Student: The target is a bacterial DUF3343 domain-containing protein, with this sequence: MSGSPYAVVLVPSTSHAIRGERALNMAGITSKLIPVPRTISSECGVCLRIAHHDREAVKKALNEARVPIHRIVDV

The starting design is an 80-residue minibinder: SNGPTQFHELAVRDGATSEQAGDMLVRIIEILEKAKGPSIITVFIRPGHRFDPKVRKSLRQIEEHFNVKVIVRPESEYKQ

Where do they meet?

Tutor: On the binder's first helix, V26 and I29 cover a hydrophobic patch formed by target I18, L33, I34, P35 and V46, while binder S18, E19 and A21 meet the loop carrying target R38 and C44. On the second helix, S58 and Q61 hydrogen-bond to the target around T14 and S15. All structures and outcomes here come from computed predictions, not measurements.

Student: What does E19R/V26F do?

Tutor: It is predicted to be very harmful, leaving no reliable binding arrangement. Binder E19 originally rests against target R38, and binder V26 nestles among target L33, I34, P35 and V46. Phenylalanine may be too bulky there, though the changes are not separated.

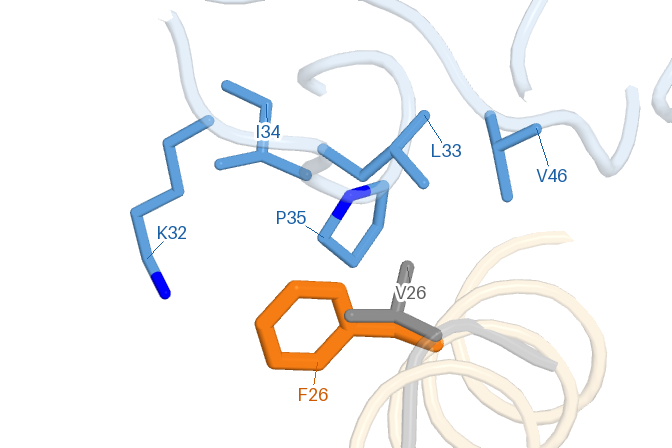
V26F overlaid on the earlier pose near target L33, I34, P35 and V46, with the old side chain gray, the new one orange and target residues blue. The close-ups each come from a single predicted structure, whose polar contacts are dashed; the discussion ignores those that don't recur across predictions.

Student: How about S58H/I62M on the second helix?

Tutor: This pair is predicted to be strongly harmful. Both original residues touch target T14, the serine with a hydrogen bond. The new design cannot be placed with confidence, perhaps because larger side chains crowd that threonine.

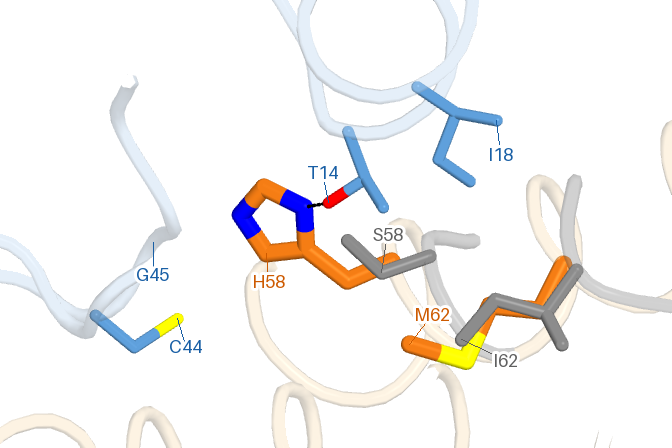
S58H/I62M beside target T14, I18 and C44.

Student: And E19R/F44Y?

Tutor: That is predicted to be helpful, and it becomes the reference, the design that subsequent changes build on and are compared with. Binder position 19 still leans on target R38, position 44 makes no lasting contact, and binder L25 now reaches target V46. Neither change can claim the gain alone, but tolerance of arginine here casts suspicion on V26F earlier.

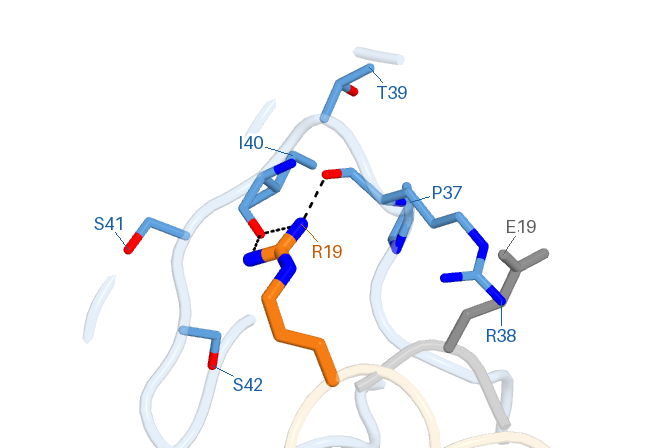
E19R near target P37, R38 and I40, with the old binder overlaid on the new pose.

Student: What happens with L25F/I29L/F66D?

Tutor: The prediction is that it is very harmful. Binder F25 still meets target V46, but binder L29 keeps only target I18, losing L33. Binder position 66 trades packing against target I18 for a salt bridge with target R22. New polar contacts apparently fail to make up for thinner hydrophobic coverage.

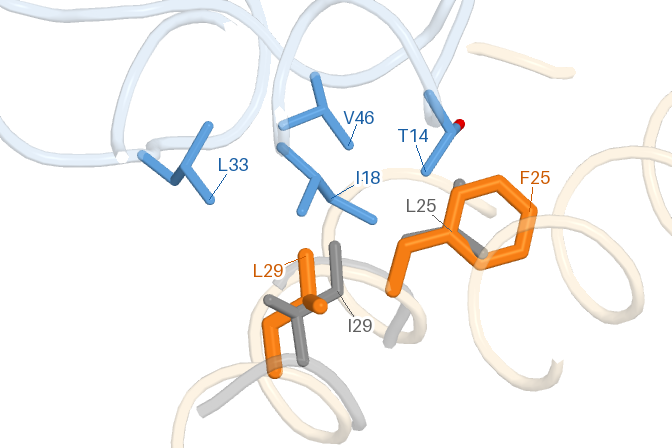
L25F/I29L among target I18, L33 and V46.

Student: What about G22A/F66R?

Tutor: Severely harmful, by prediction, with no dependable placement. Binder G22 lies just within reach of target P35, G45 and V46, where even a methyl group might not fit. Binder F66 covers target I18, a job that probably suits charged arginine poorly.

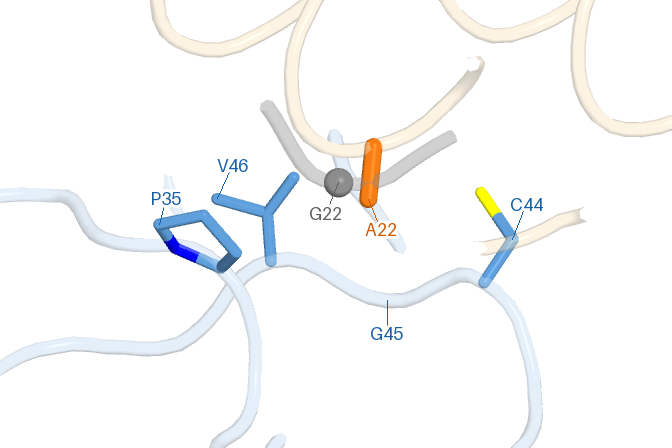
G22A next to target P35, G45 and V46.

Student: How does Q61H/H65L fare?

Tutor: It is predicted to be highly harmful, and the complex becomes uncertain. In the reference, binder Q61 hydrogen-bonds to the backbone of target T14 and S15, and binder H65 to target R22. Leucine's side chain cannot form such bonds, and histidine may lack glutamine's reach.

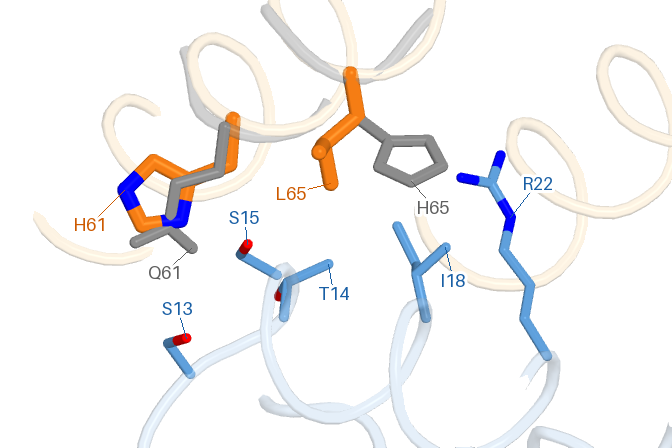
Q61H/H65L facing target T14, S15, I18 and R22.

Student: And S58A/Q61R?

Tutor: These changes are also predicted to be very harmful, with no trustworthy arrangement. Alanine removes the hydroxyl that bonds to target T14, while arginine may be too long to reproduce glutamine's bonds to the target backbone.

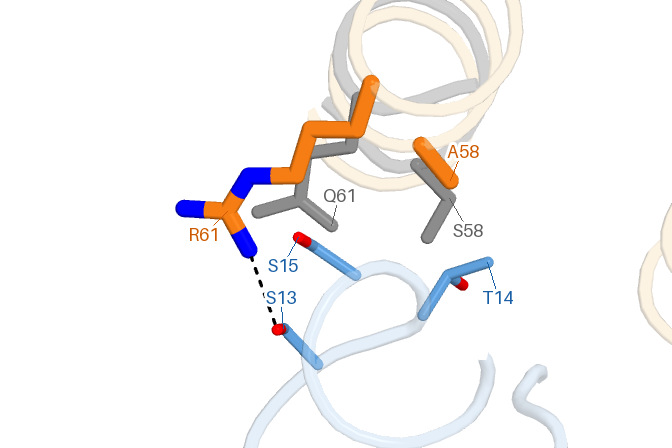
S58A/Q61R beside target S13, T14 and S15.

Student: What comes of S18N/R19S/S58Y?

Tutor: A strongly harmful effect is predicted, and the binder's position is unresolved. In the reference, binder S18 has no persistent contact, binder R19 lies against target R38, and binder S58 bonds to target T14. A tyrosine ring could overfill the serine's space, but any of the three may contribute.

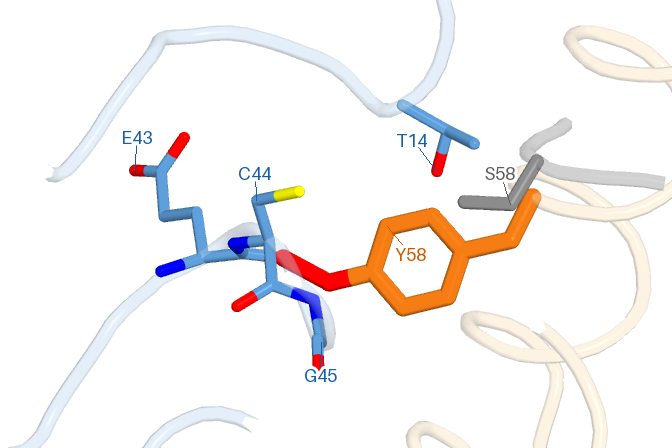
S58Y near target T14, E43 and C44.

Student: What about L25A/V26Q/I29L?

Tutor: This design is predicted to be very harmful, yielding no credible complex. All three original residues cover the target's hydrophobic patch. Shrinking one, making another polar and reshaping the third plausibly spoils that fit.

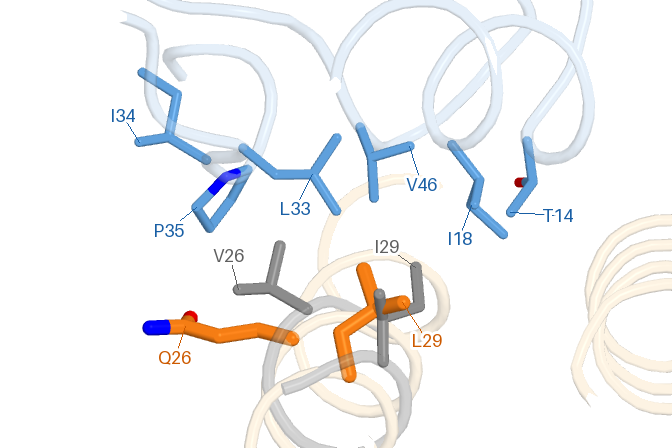
V26Q/I29L overlaid on the earlier pose by target I18, L33, P35 and V46.

Student: And L25P/F66L?

Tutor: Again the changes are predicted to be severely harmful, with no settled placement. Binder L25 normally touches target V46, and binder F66 touches target I18. Proline lacks the backbone hydrogen a helix needs, so it may distort the first helix.

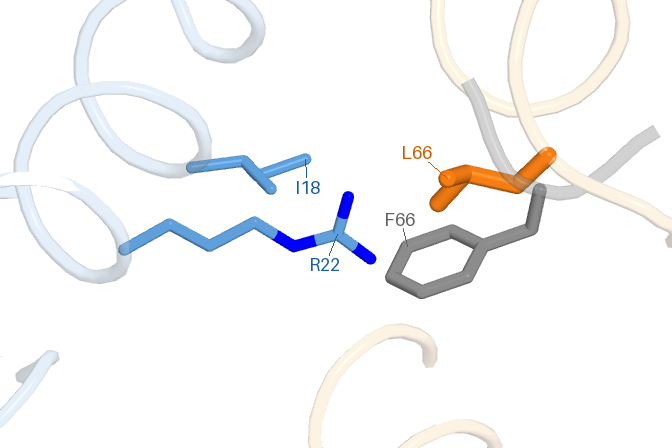
F66L overlaid on the earlier pose near target I18 and R22.

Student: What does D23S/E33D do?

Tutor: It is predicted to be harmless, roughly level with the reference, which stays. Binder position 23 only grazes target P35 either way, and binder D33 still puts a negative charge near target E21. Binder F66 loses its contact with target I18 at no evident net cost.

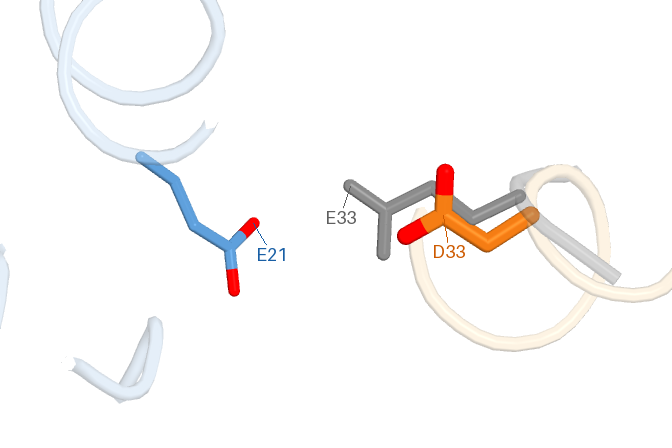
E33D opposite target E21.

Student: How about I29K/K36R?

Tutor: This pair is predicted to be helpful and is carried into the new reference. Binder position 29 exchanges packing against target I18 and L33 for a salt bridge with target E21, possibly easing the repulsion from binder E33. Binder position 36 has no steady contact before or after. Binder H65 gains a hydrogen bond to target S15, while binder V26 and I62 lose some packing.

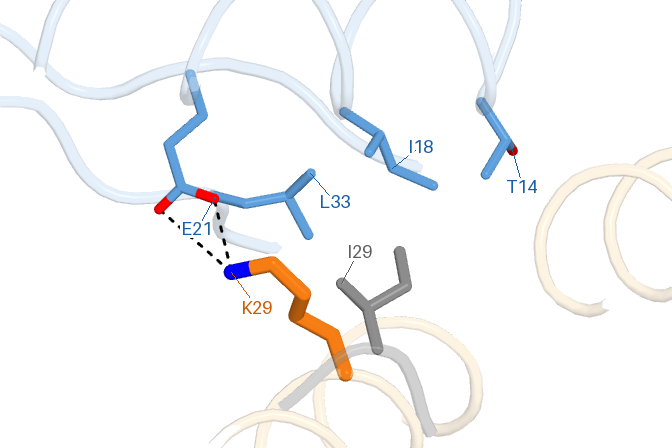
I29K among target I18, E21 and L33.

Student: What if R19E/K29I restores those two starting residues?

Tutor: That is predicted to be very harmful. Binder position 19 swaps hydrogen bonds to the backbone of target R38 and I40 for a salt bridge with R38. Binder I29 regains its packing but gives up the bridge to target E21, and binder H65 lets go of target S15. With both gains and losses, the contacts do not clearly explain so large a drop.

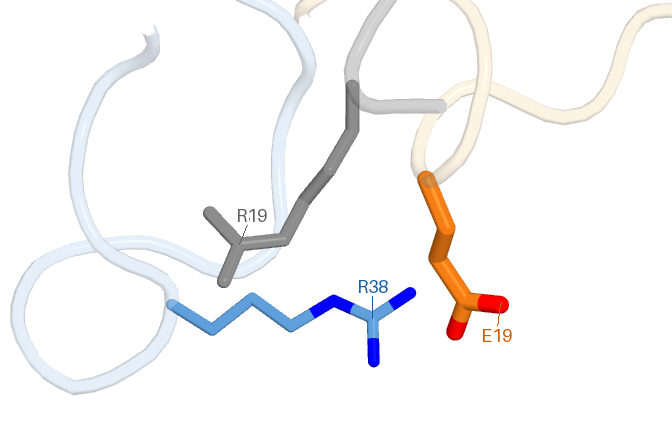
R19E beside target R38, with the old binder overlaid on the new pose.

Student: And R19E/E30Q?

Tutor: Harmless, according to the prediction, so the reference stands. Binder E19 loses the backbone bonds and merely brushes target S41 and S42, while binder position 30 has no stable partner in either design. New contacts from binder I62 to target T14 and binder H65 to target R22 may compensate.

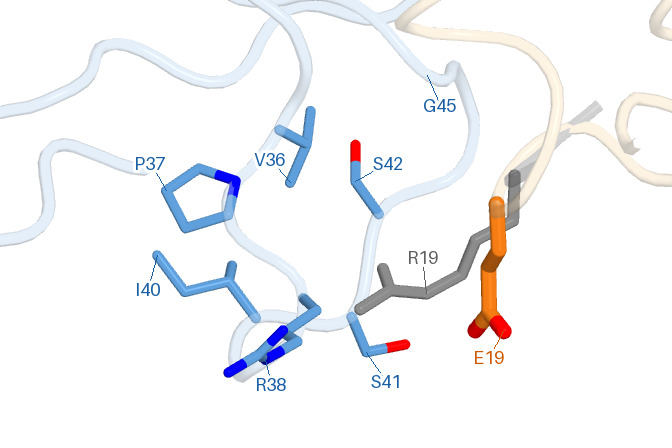
R19E along the target loop containing R38, S41 and S42.

Student: What happens with R19N/I62N?

Tutor: It is predicted to be strongly harmful, and no convincing complex emerges. Losing the binder's arginine was just tolerated, which points tentatively to I62N. That isoleucine only skims target T14 and I18, but a polar replacement might unsettle the binder's own packing.

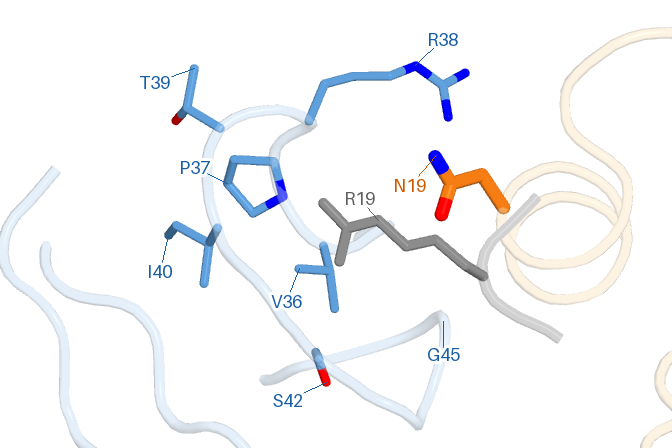
R19N overlaid on the earlier pose near target R38, I40 and S42.

Student: What about R19E/K29I/V70F?

Tutor: This combination is predicted to be helpful and becomes the reference. Binder E19 holds no steady contact, binder I29 leaves target E21 for I18 and L33, and binder V26 and I62 regain target V46 and T14, respectively. Only V70F separates this from the very harmful R19E/K29I design, so it makes the difference in this background. Since F70 sits on a binder strand without lasting target contact, it may act by supporting the fold.

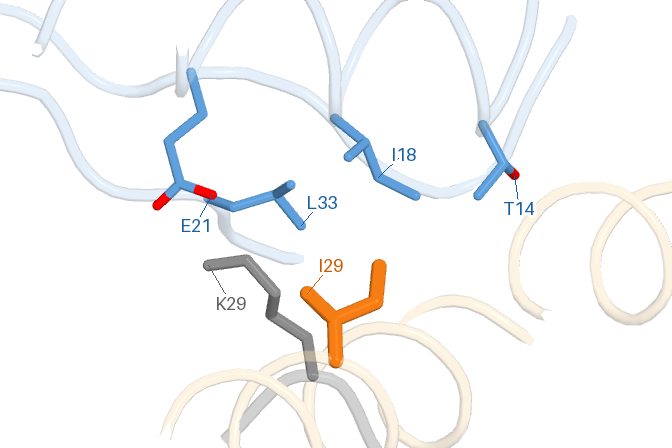
K29I among target I18, E21 and L33.

Student: How does P53R/S76K fare?

Tutor: It is predicted to be helpful, and both changes join the reference. Neither position steadily touches the target, before or after, yet binder S18 gains packing with target E43 and C44, and binder E19 with target P37. Replacing proline in the second helix might adjust the fold, but the contacts leave the cause open.

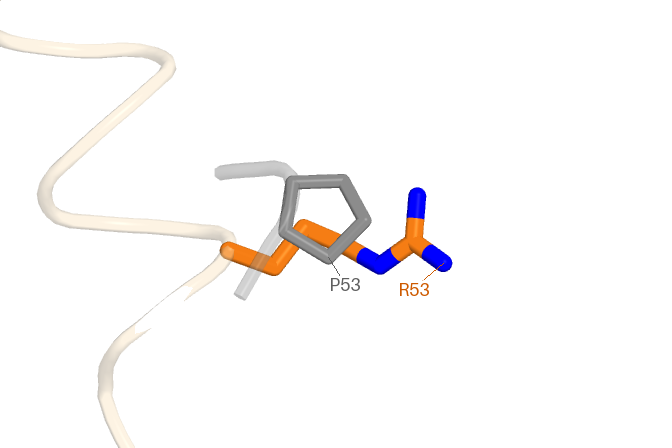
P53R, with no target residue close enough to draw.

Student: And A21I/D23E/S58D?

Tutor: Together they are predicted to be very harmful. Binder D58 keeps the hydrogen bond to target T14, and binder E23 settles against target P35. However, binder positions 18 and 21 lose target C44, and binder E19 loses target P37. The larger isoleucine may push the first helix off that loop, or the added charge at binder position 58 may be costly.

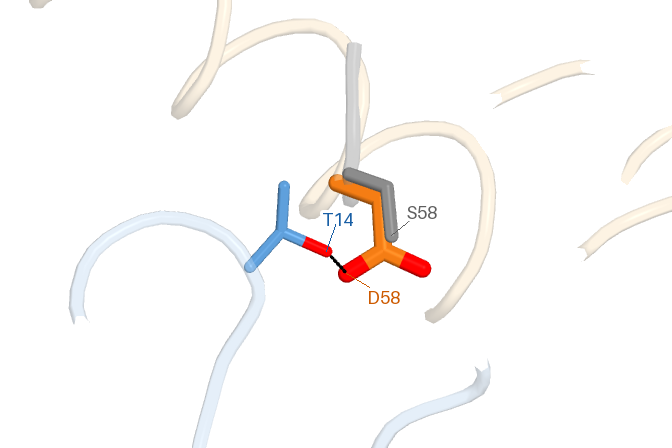
S58D beside target T14.

Student: What does E19Q/F51L/Q61V do?

Tutor: The effect is predicted to be highly harmful. Binder Q19 still touches target R38, but without the salt bridge and backbone bond. Binder L51 loses the ring's contacts with target E43 and C44, and binder V61 cannot hydrogen-bond to target T14 and S15. Each loss could contribute.

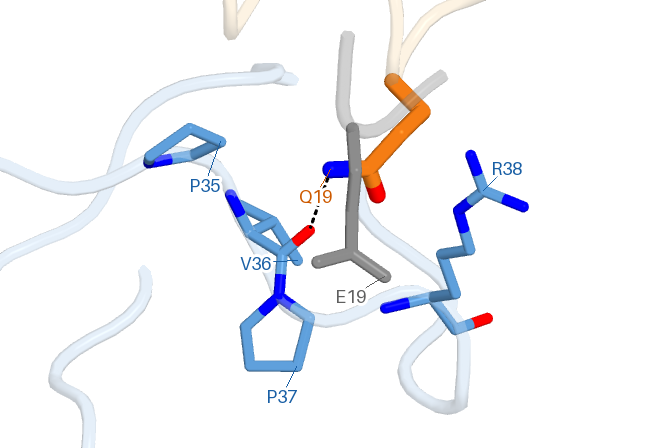
E19Q near target P35, P37 and R38.

Student: Which design is best overall?

Tutor: The one carrying K36R/F44Y/P53R/V70F/S76K, predicted to be far better than the start and to have a confident interface: SNGPTQFHELAVRDGATSEQAGDMLVRIIEILEKARGPSIITVYIRPGHRFDRKVRKSLRQIEEHFNVKFIVRPEKEYKQ

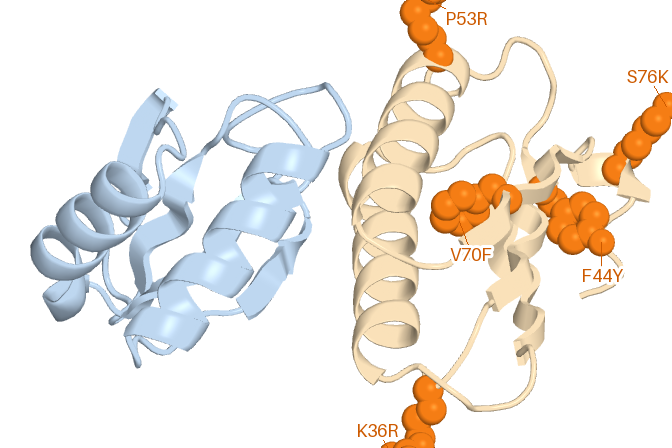
The final complex, with the target pale blue, the binder pale orange and side chains that differ from the start as orange spheres.

Student: So what does this target want from a binder?

Tutor: The predictions favor a hydrophobic center with polar anchors around it. Branched V26 and I29 on the binder cover target I18, L33, I34, P35 and V46, with binder F66 also on I18. Lysine at binder position 29 is an alternative that pairs with target E21.

On one side, the binder's small S58 and polar Q61 and H65 hydrogen-bond around target T14 and S15, beside nonpolar binder I62. On the other, the binder's small S18 and A21 and aromatic F51 meet target C44, while glutamate or arginine at binder position 19 engages target R38.

The predictions disfavor designs that add bulk at binder positions 21, 22, 26 or 58, put polar residues at 26, 62 or 66, replace Q61, or place proline mid-helix, though these changes all came in combinations. None of the retained changes steadily touches the target, so the predictions favor keeping this binding face and refining the scaffold that supports it.